# Designing a minibinder for tetratricopeptide repeat protein 12

The target is tetratricopeptide repeat protein 12 from Apocrita.

Target sequence, possibly a single domain: MEFAVEEKRKAVESLPADRNVTEEEFCNFMQRVTEVVRNERADTFKRIGNGAFGVGDFAKAVTYYGKALEQRKDSAVIWNNRALSYMRLGLYEKALQDCEWALKVNDSNIKALLNSAKCYAYLGNEEKRDEFIRLAKERVPKFSKYIQDFEETLKANPNDSEEIII

Starting binder: MDEQRRRARELLERARAAVEWVEEQEAKVMRDFSEFRDNHDDDDDDDDDEDEREAALRILRLFARLLEQLRQFIAQIEAQLR

This is the structural model for those sequences.
Amino acid sequence: MEFAVEEKRKAVESLPADRNVTEEEFCNFMQRVTEVVRNERADTFKRIGNGAFGVGDFAKAVTYYGKALEQRKDSAVIWNNRALSYMRLGLYEKALQDCEWALKVNDSNIKALLNSAKCYAYLGNEEKRDEFIRLAKERVPKFSKYIQDFEETLKANPNDSEEIII
Amino acid sequence: MDEQRRRARELLERARAAVEWVEEQEAKVMRDFSEFRDNHDDDDDDDDDEDEREAALRILRLFARLLEQLRQFIAQIEAQLR
Repeated sequence: MEFAVEEKRKAVESLPADRNVTEEEFCNFMQRVTEVVRNERADTFKRIGNGAFGVGDFAKAVTYYGKALEQRKDSAVIWNNRALSYMRLGLYEKALQDCEWALKVNDSNIKALLNSAKCYAYLGNEEKRDEFIRLAKERVPKFSKYIQDFEETLKANPNDSEEIII
Repeated sequence: MDEQRRRARELLERARAAVEWVEEQEAKVMRDFSEFRDNHDDDDDDDDDEDEREAALRILRLFARLLEQLRQFIAQIEAQLR
């Protein structure tokens, strides 16, 4: 449990202090420095976006999640957060593009699968809606009851704006 | 043409560029935090301001450690080129 938390904050190893640094050691150091800095800046922008989302300023949330994604593109969480912000603005086609990116990061991301289904429901594409629900059941069978309840709610009330909590 | 000295000079330029890049990121973190504060008009949300301040300070401390190591490395190369 403790190791999982510390792995999220990758430590930057120091350069040797008591001998000459090789070119390889410097290049590896700079790669790690760059990654750490970009990840920390992405976290800052994500937190600003989360604050905007919490007060209902979804346009500002989209802007700051975009700034986070300029720093790093390997976080399904940030893609999903911007997709949800686009959905709250009624911009379902843009939300679908972000869901697609989230699925490129993790093809079993349940939030991206179900948000895709919800976007297609709002767009009136029942075939794609059902396809993404089927994919969610196939790829994330652990949550099959939740997915079934989500499907029933979505088909009964296509304009249901209930958030996906998982 | 001394290959070892040429490589050292190239590495020195890269290290100097890295310092400039880190210093630019420092400035961006300061601007981002100032922007967060300016866009947070809710008087009841002091805990969010303190959490963001601590996050910014943690990042700036990381940058200070990185800059120290980079400058030490630069001094090492400069001494070798003397």

All structures and binding outcomes here are computational predictions, and none has been measured.

## R14->E + V29->A + F36->I

Binder R14 forms a salt bridge with target E23, while binder V29 grazes target R41 and binder F36 rests on target I48. What happens when the charge is reversed and the other two shrink?

The variant comes out level in the prediction, so the starting design remains the incumbent, the best so far. Binder I36 still meets target I48, but E14 has no steady partner, suggesting that its salt bridge is dispensable.

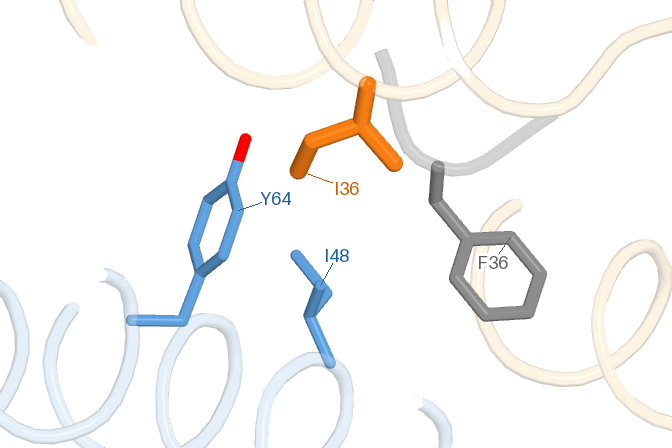
F36->I near target I48 and Y64, with the old side chain gray, the new one orange and target residues blue. Here and below, any dashes link polar atoms that lie close in one sampled model; the text goes by what most predictions agree on, which may be fewer bonds.

## Q25->R + Q76->N

Binder Q25 lies against target V37 and hydrogen-bonds to target R41; binder Q76 skims target R19, N20 and V21. How do arginine and asparagine fare?

They come out far behind in the prediction. No reliable pose emerges, though repulsion between the new arginine and target R41 is a plausible cause.

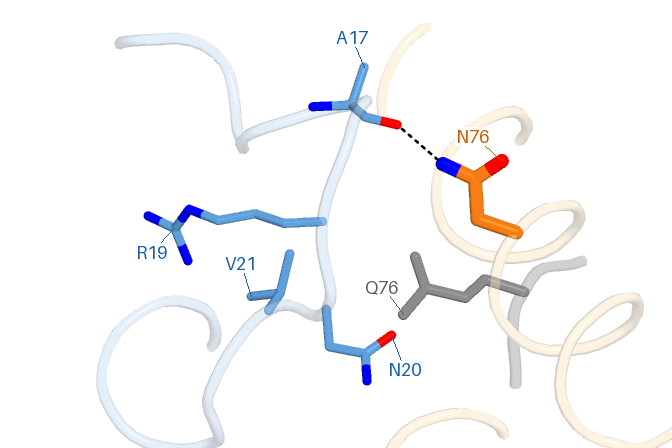
Q76->N beside target A17, R19, N20 and V21.

## A15->Y + A55->M + Q72->R

Binder A15 sits against target F26, binder A55 grazes target R47, and binder Q72 has no steady partner. What do larger side chains do?

The prediction puts this variant behind, without a dependable pose. Tyrosine may crowd target F26, but the three substitutions cannot be separated.

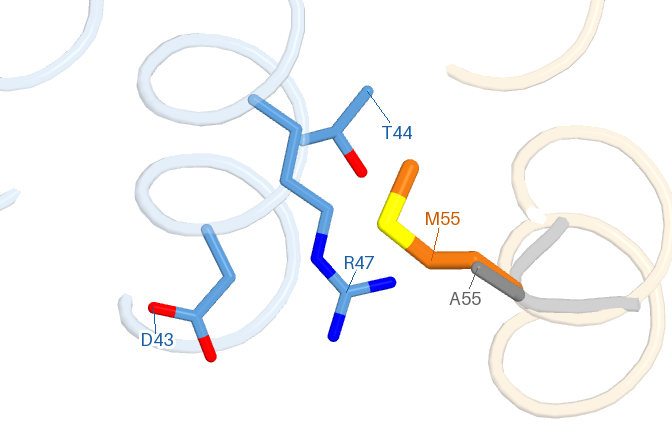
A55->M, overlaid on the earlier pose, near target D43, T44 and R47.

## R7->M + Q25->R

Binder R7 pairs with target E23, and binder Q25 meets target V37 and R41. What if position 7 gives up a positive charge and position 25 gains one?

The variant comes out far behind, and its placement is uncertain. Two large setbacks now share Q25->R, which implicates arginine near target R41 without isolating it.

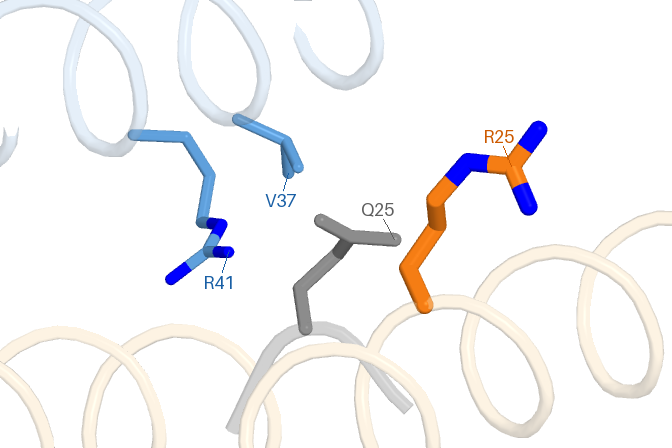
Q25->R beside target V37 and R41.

## I59->V

Binder I59 presses against target E40. Does removing one carbon matter?

This variant comes out ahead in the prediction and becomes the incumbent. V59 only brushes target E40, while binder F33 gains contact with target T44. Less hydrophobic bulk beside the glutamate may let the helices settle more comfortably.

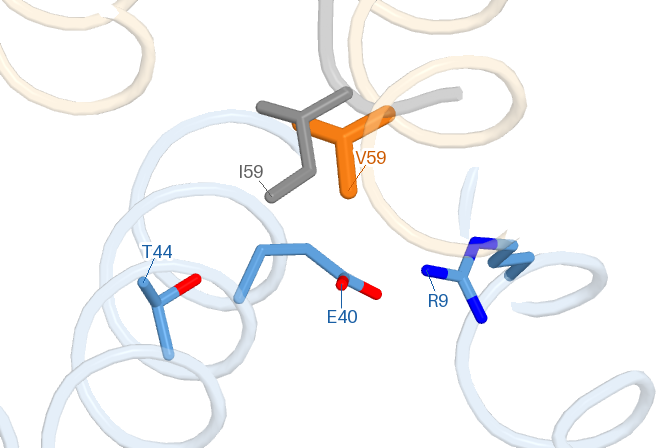
I59->V with target R9, E40 and T44.

## K28->Q + V29->Q + D48->I

Binder K28 and V29 both touch target R41, the lysine bringing like charges together, while binder D48 has no steady contact. What do two glutamines and an isoleucine change?

They come out ahead, and all three are carried forward. Both glutamines hydrogen-bond to target R41, and Q29 also bonds to and rests on target T44; binder I48 finds no partner. Replacing repulsion with hydrogen bonds probably helps, although no single substitution can claim the gain.

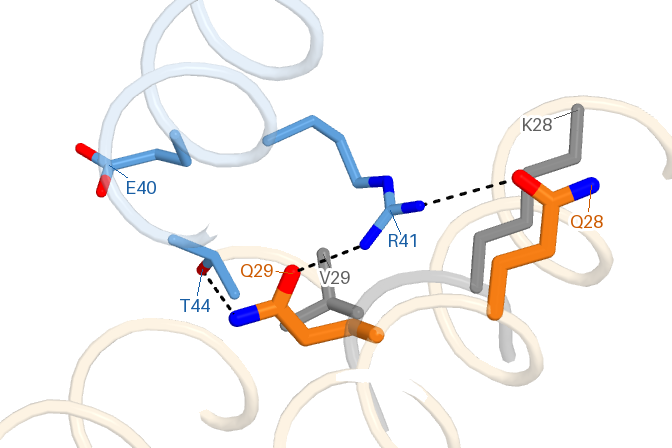
V29->Q + K28->Q facing target E40, R41 and T44.

## Q29->Y

Binder Q29 now hydrogen-bonds to target R41 and T44. How does tyrosine compare?

It falls behind in the prediction. The ring still touches target T44, but both hydrogen bonds vanish, as does binder W21's contact with target R38. This lone substitution suggests that glutamine's amide offers something packing alone cannot.

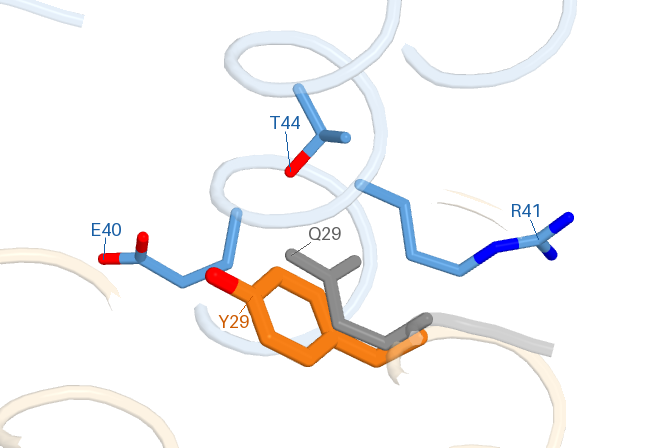
Q29->Y near target E40, R41 and T44.

## L11->D + N39->I + F63->M

Binder L11 and F63 rest on target E23 and V37 respectively, and binder N39 hydrogen-bonds to target K60. What follows from replacing all three?

The variant lands far behind the incumbent. Binder D11 and I39 lack steady contacts, and M63 meets target R41 instead. Aspartate near the acidic target E23 is a likely liability, though the lost hydrogen bond and aromatic ring may contribute.

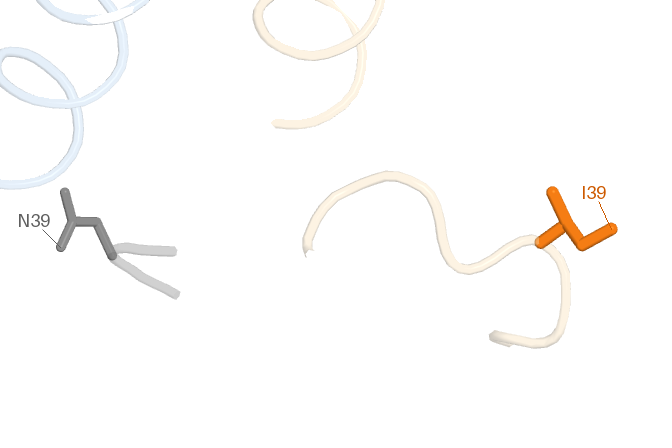
N39->I, with the old binder overlaid on the new pose and no target residue close enough to draw.

## V22->I + Q29->A

Binder V22 grazes target V33, while binder Q29 bonds to target R41 and T44. What if the first grows and the second shrinks?

The pair comes out behind. Binder I22 still only grazes target V33, and A29 merely brushes target R41. As with tyrosine, losing the amide's hydrogen bonds is the likely cost.

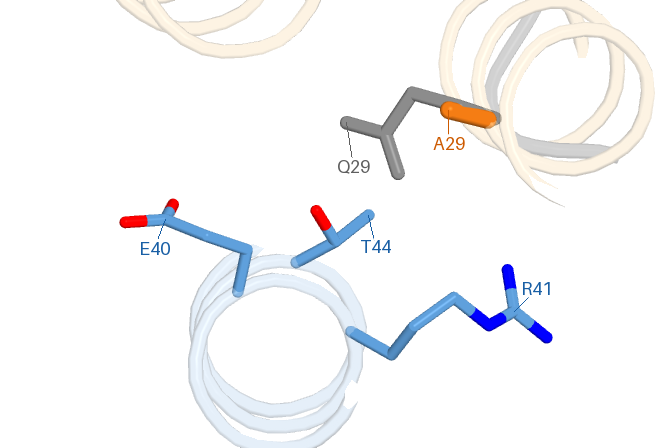
Q29->A beside target E40, R41 and T44.

## R14->L + Q69->M + Q76->N

Binder R14 skims target C27. Binder Q69 touches target S14 and F29, and binder Q76 target N20 and V21; these glutamines also bond to the target backbone at L15 and V21 respectively. How does changing all three play out?

The prediction is level, and the incumbent stays. In a shifted pose, L14 meets target E23 and F26, M69 keeps the packing without the bond, and N76 disengages. New hydrophobic contact may offset the lost bonds.

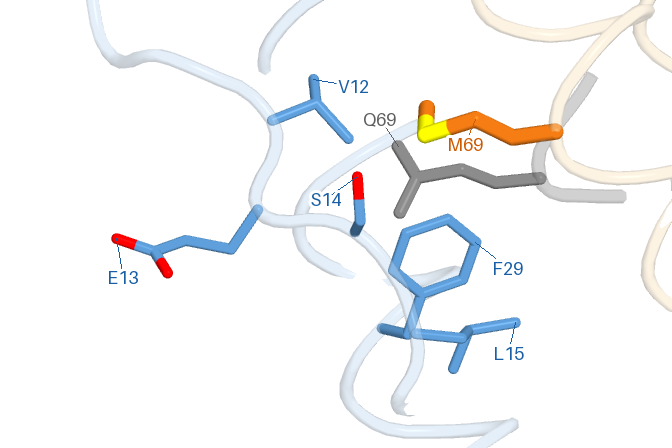
Q69->M among target V12, E13, S14, L15 and F29.

## W21->E + F36->M + Q69->E

Binder W21 covers target T34, V37 and R38, binder F36 meets target I48, and binder Q69 engages target S14, L15 and F29. What do two acids and a methionine do?

They come out behind in the prediction. Binder E21 loses steady contact, E69 keeps only target F29, and M36 reaches target R47 and I48. Removing tryptophan's broad surface is a plausible cause, though it is not tested alone.

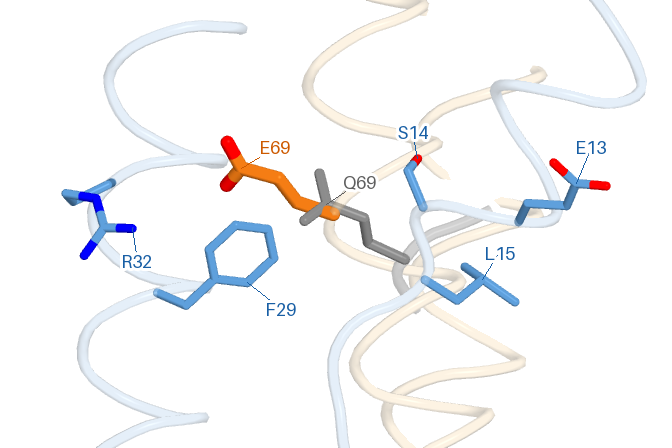
Q69->E near target E13, S14, L15, F29 and R32.

## N39->W

Binder N39 hydrogen-bonds to target K60. What does a large ring do in its place?

The variant comes out even and is not kept. Tryptophan lies against target A52 and K60, apparently exchanging a hydrogen bond for packing of similar value.

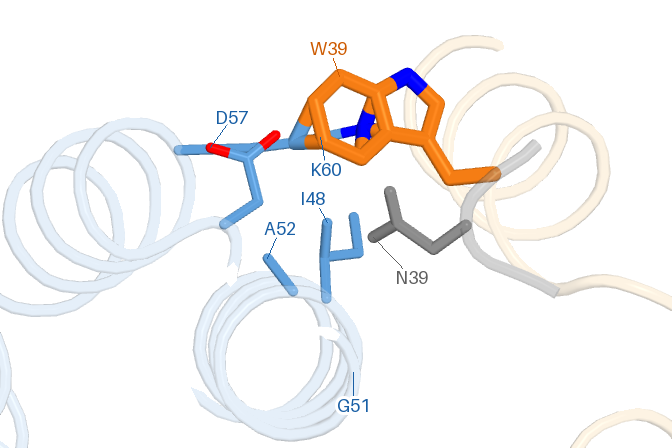
N39->W with target I48, G51, A52, D57 and K60.

## E52->V + F73->Y

Binder E52 forms a salt bridge with target R47, and binder F73 rests on target V21 and F26. What if one loses its charge and the other gains a hydroxyl?

The prediction hardly moves, so the incumbent stands. Y73 keeps the same partners, and binder V52 meets target R47 and I48. Binder D51 takes over the salt bridge, which may cushion the loss.

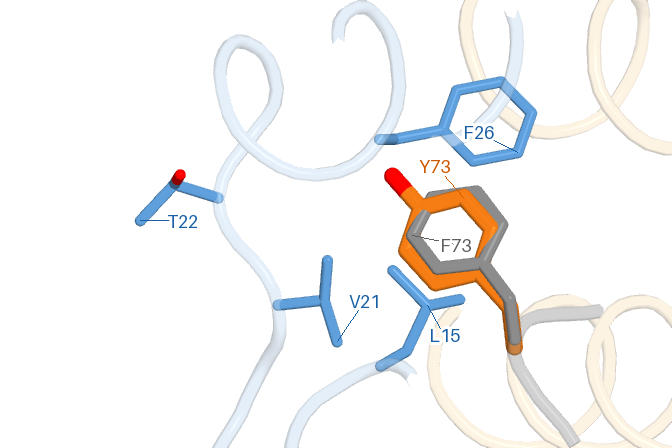
F73->Y beside target L15, V21, T22 and F26.

## A55->N + F73->M

Binder A55 scarcely reaches target R47, while binder F73 contacts target V21 and F26. How do an amide and a flexible hydrophobic chain compare?

The pair comes out ahead in the prediction, giving a new incumbent. N55 settles against target R47, M73 meets target F26 and F29, and binder R58 gains a salt bridge with target E40. Methionine may fit the two rings better, and asparagine may add useful reach, but their contributions are not separated.

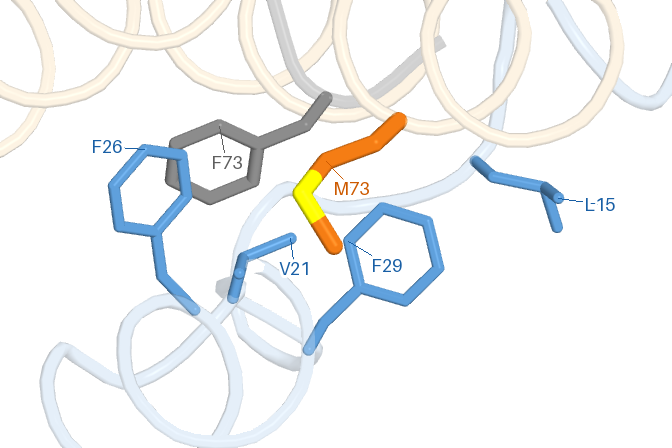
F73->M among target L15, V21, F26 and F29.

## Q80->K

Binder Q80 touches target N20 and hydrogen-bonds to the backbone of target V21. Does a positive charge make a difference?

Lysine finishes level and is not adopted. It keeps the backbone bond, suggesting that either long polar side chain can serve this target loop.

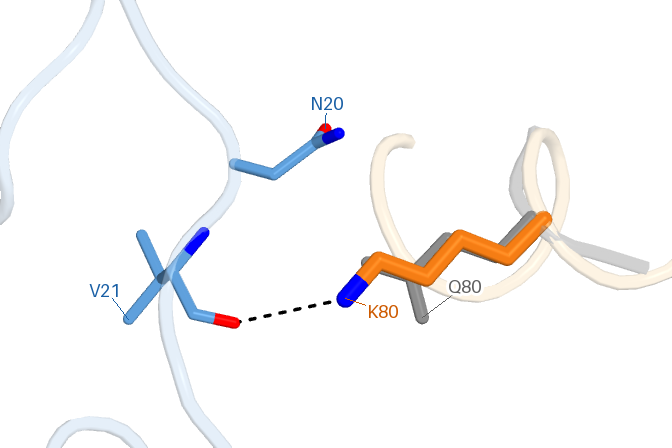
Q80->K near target N20 and V21, with the old binder overlaid on the new pose.

## L62->F

Binder L62 lies on target V36 and E40. What does an aromatic replacement bring?

Neither design comes out ahead, so leucine stays. F62 additionally reaches target K10 and V37, but binder Q29 loses its bond to target T44, and binder E52 its bridge to target R47. Gains and losses may cancel.

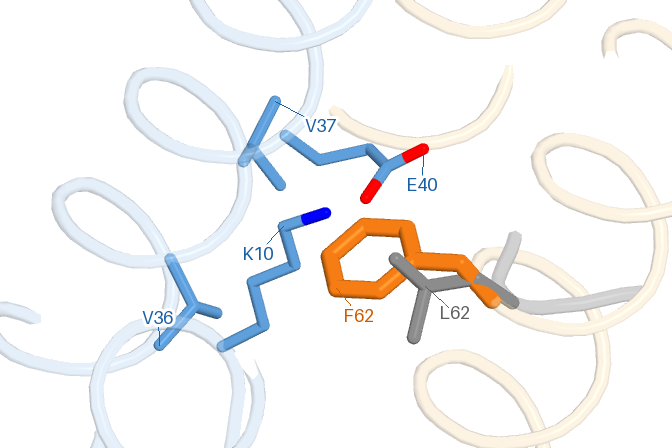
L62->F with target K10, V36, V37 and E40, the old binder overlaid on the new pose.

## Q69->G

In the incumbent, binder Q69 rests only on target F29. What happens without its side chain?

The variant comes out level in the prediction and is set aside. Glycine hardly reaches target F29, so this contact seems to contribute little.

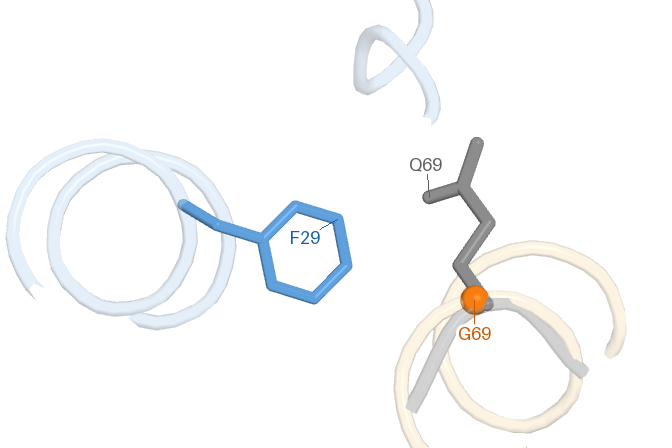
Q69->G beside target F29, with the old binder overlaid on the new pose.

## A15->V + Q25->M + R58->S

Binder A15 and Q25 touch target F26 and V37 respectively, and binder R58 pairs with target E40. How do two more hydrophobic residues and a serine fare?

They draw level, leaving the incumbent in place. Binder V15 and M25 keep the same partners, while S58 hydrogen-bonds to target R9. Methionine's apparent tolerance at position 25 fits the idea that arginine's charge is the difficulty there.

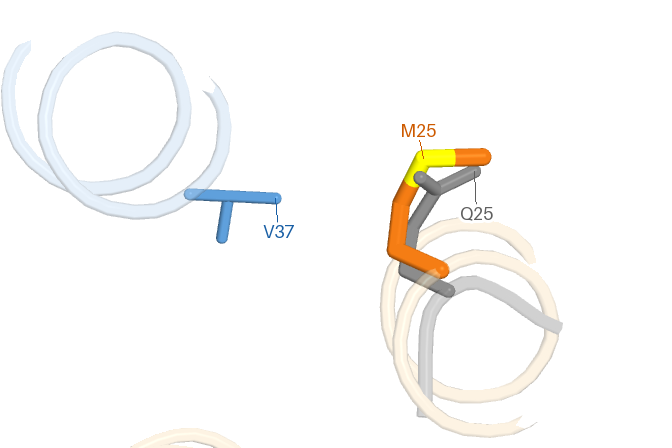
Q25->M against target V37, with the old binder overlaid on the new pose.

## What the predictions favor

The best design carries K28->Q + V29->Q + D48->I + A55->N + I59->V + F73->M. It comes out far ahead of the start in the prediction, with a confidently modelled interface.

Final binder: MDEQRRRARELLERARAAVEWVEEQEAQQMRDFSEFRDNHDDDDDDDIDEDERENALRVLRLFARLLEQLRQMIAQIEAQLR

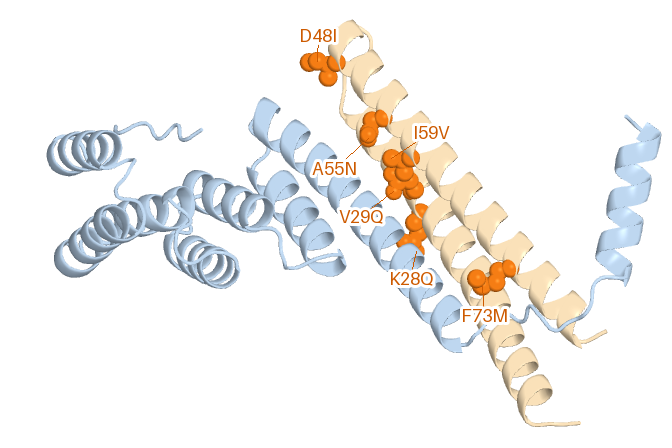
The final complex, with the target pale blue, the binder pale orange and side chains that differ from the start as orange spheres.

The predictions favor hydrophobic cover along the target helix from F26 to V37. Binder L11, A15, L70 and M73 gather around target F26 and F29, while binder W21, L62, F63 and L66 cover the stretch from target V33 to V37. Variants with an acid at binder 11 or 21, or tyrosine at 15, fall behind, though always alongside other substitutions.

Near target R41 and T44, neutral hydrogen-bonding side chains are favored. Glutamine at binder 29 has the clearest support, whereas tyrosine or alanine there, and positive charge at 25 or 28, look best avoided. Binder D32 supplies a complementary charge to target R41. Valine is preferred to isoleucine at binder 59, and asparagine at 55 is favored together with methionine at 73.

Binder positions 14, 39, 69 and 80 appear more forgiving. Larger rings at 39 or 62 touch more of the target without improving predicted binding, so matching the local chemistry seems to matter more than adding bulk.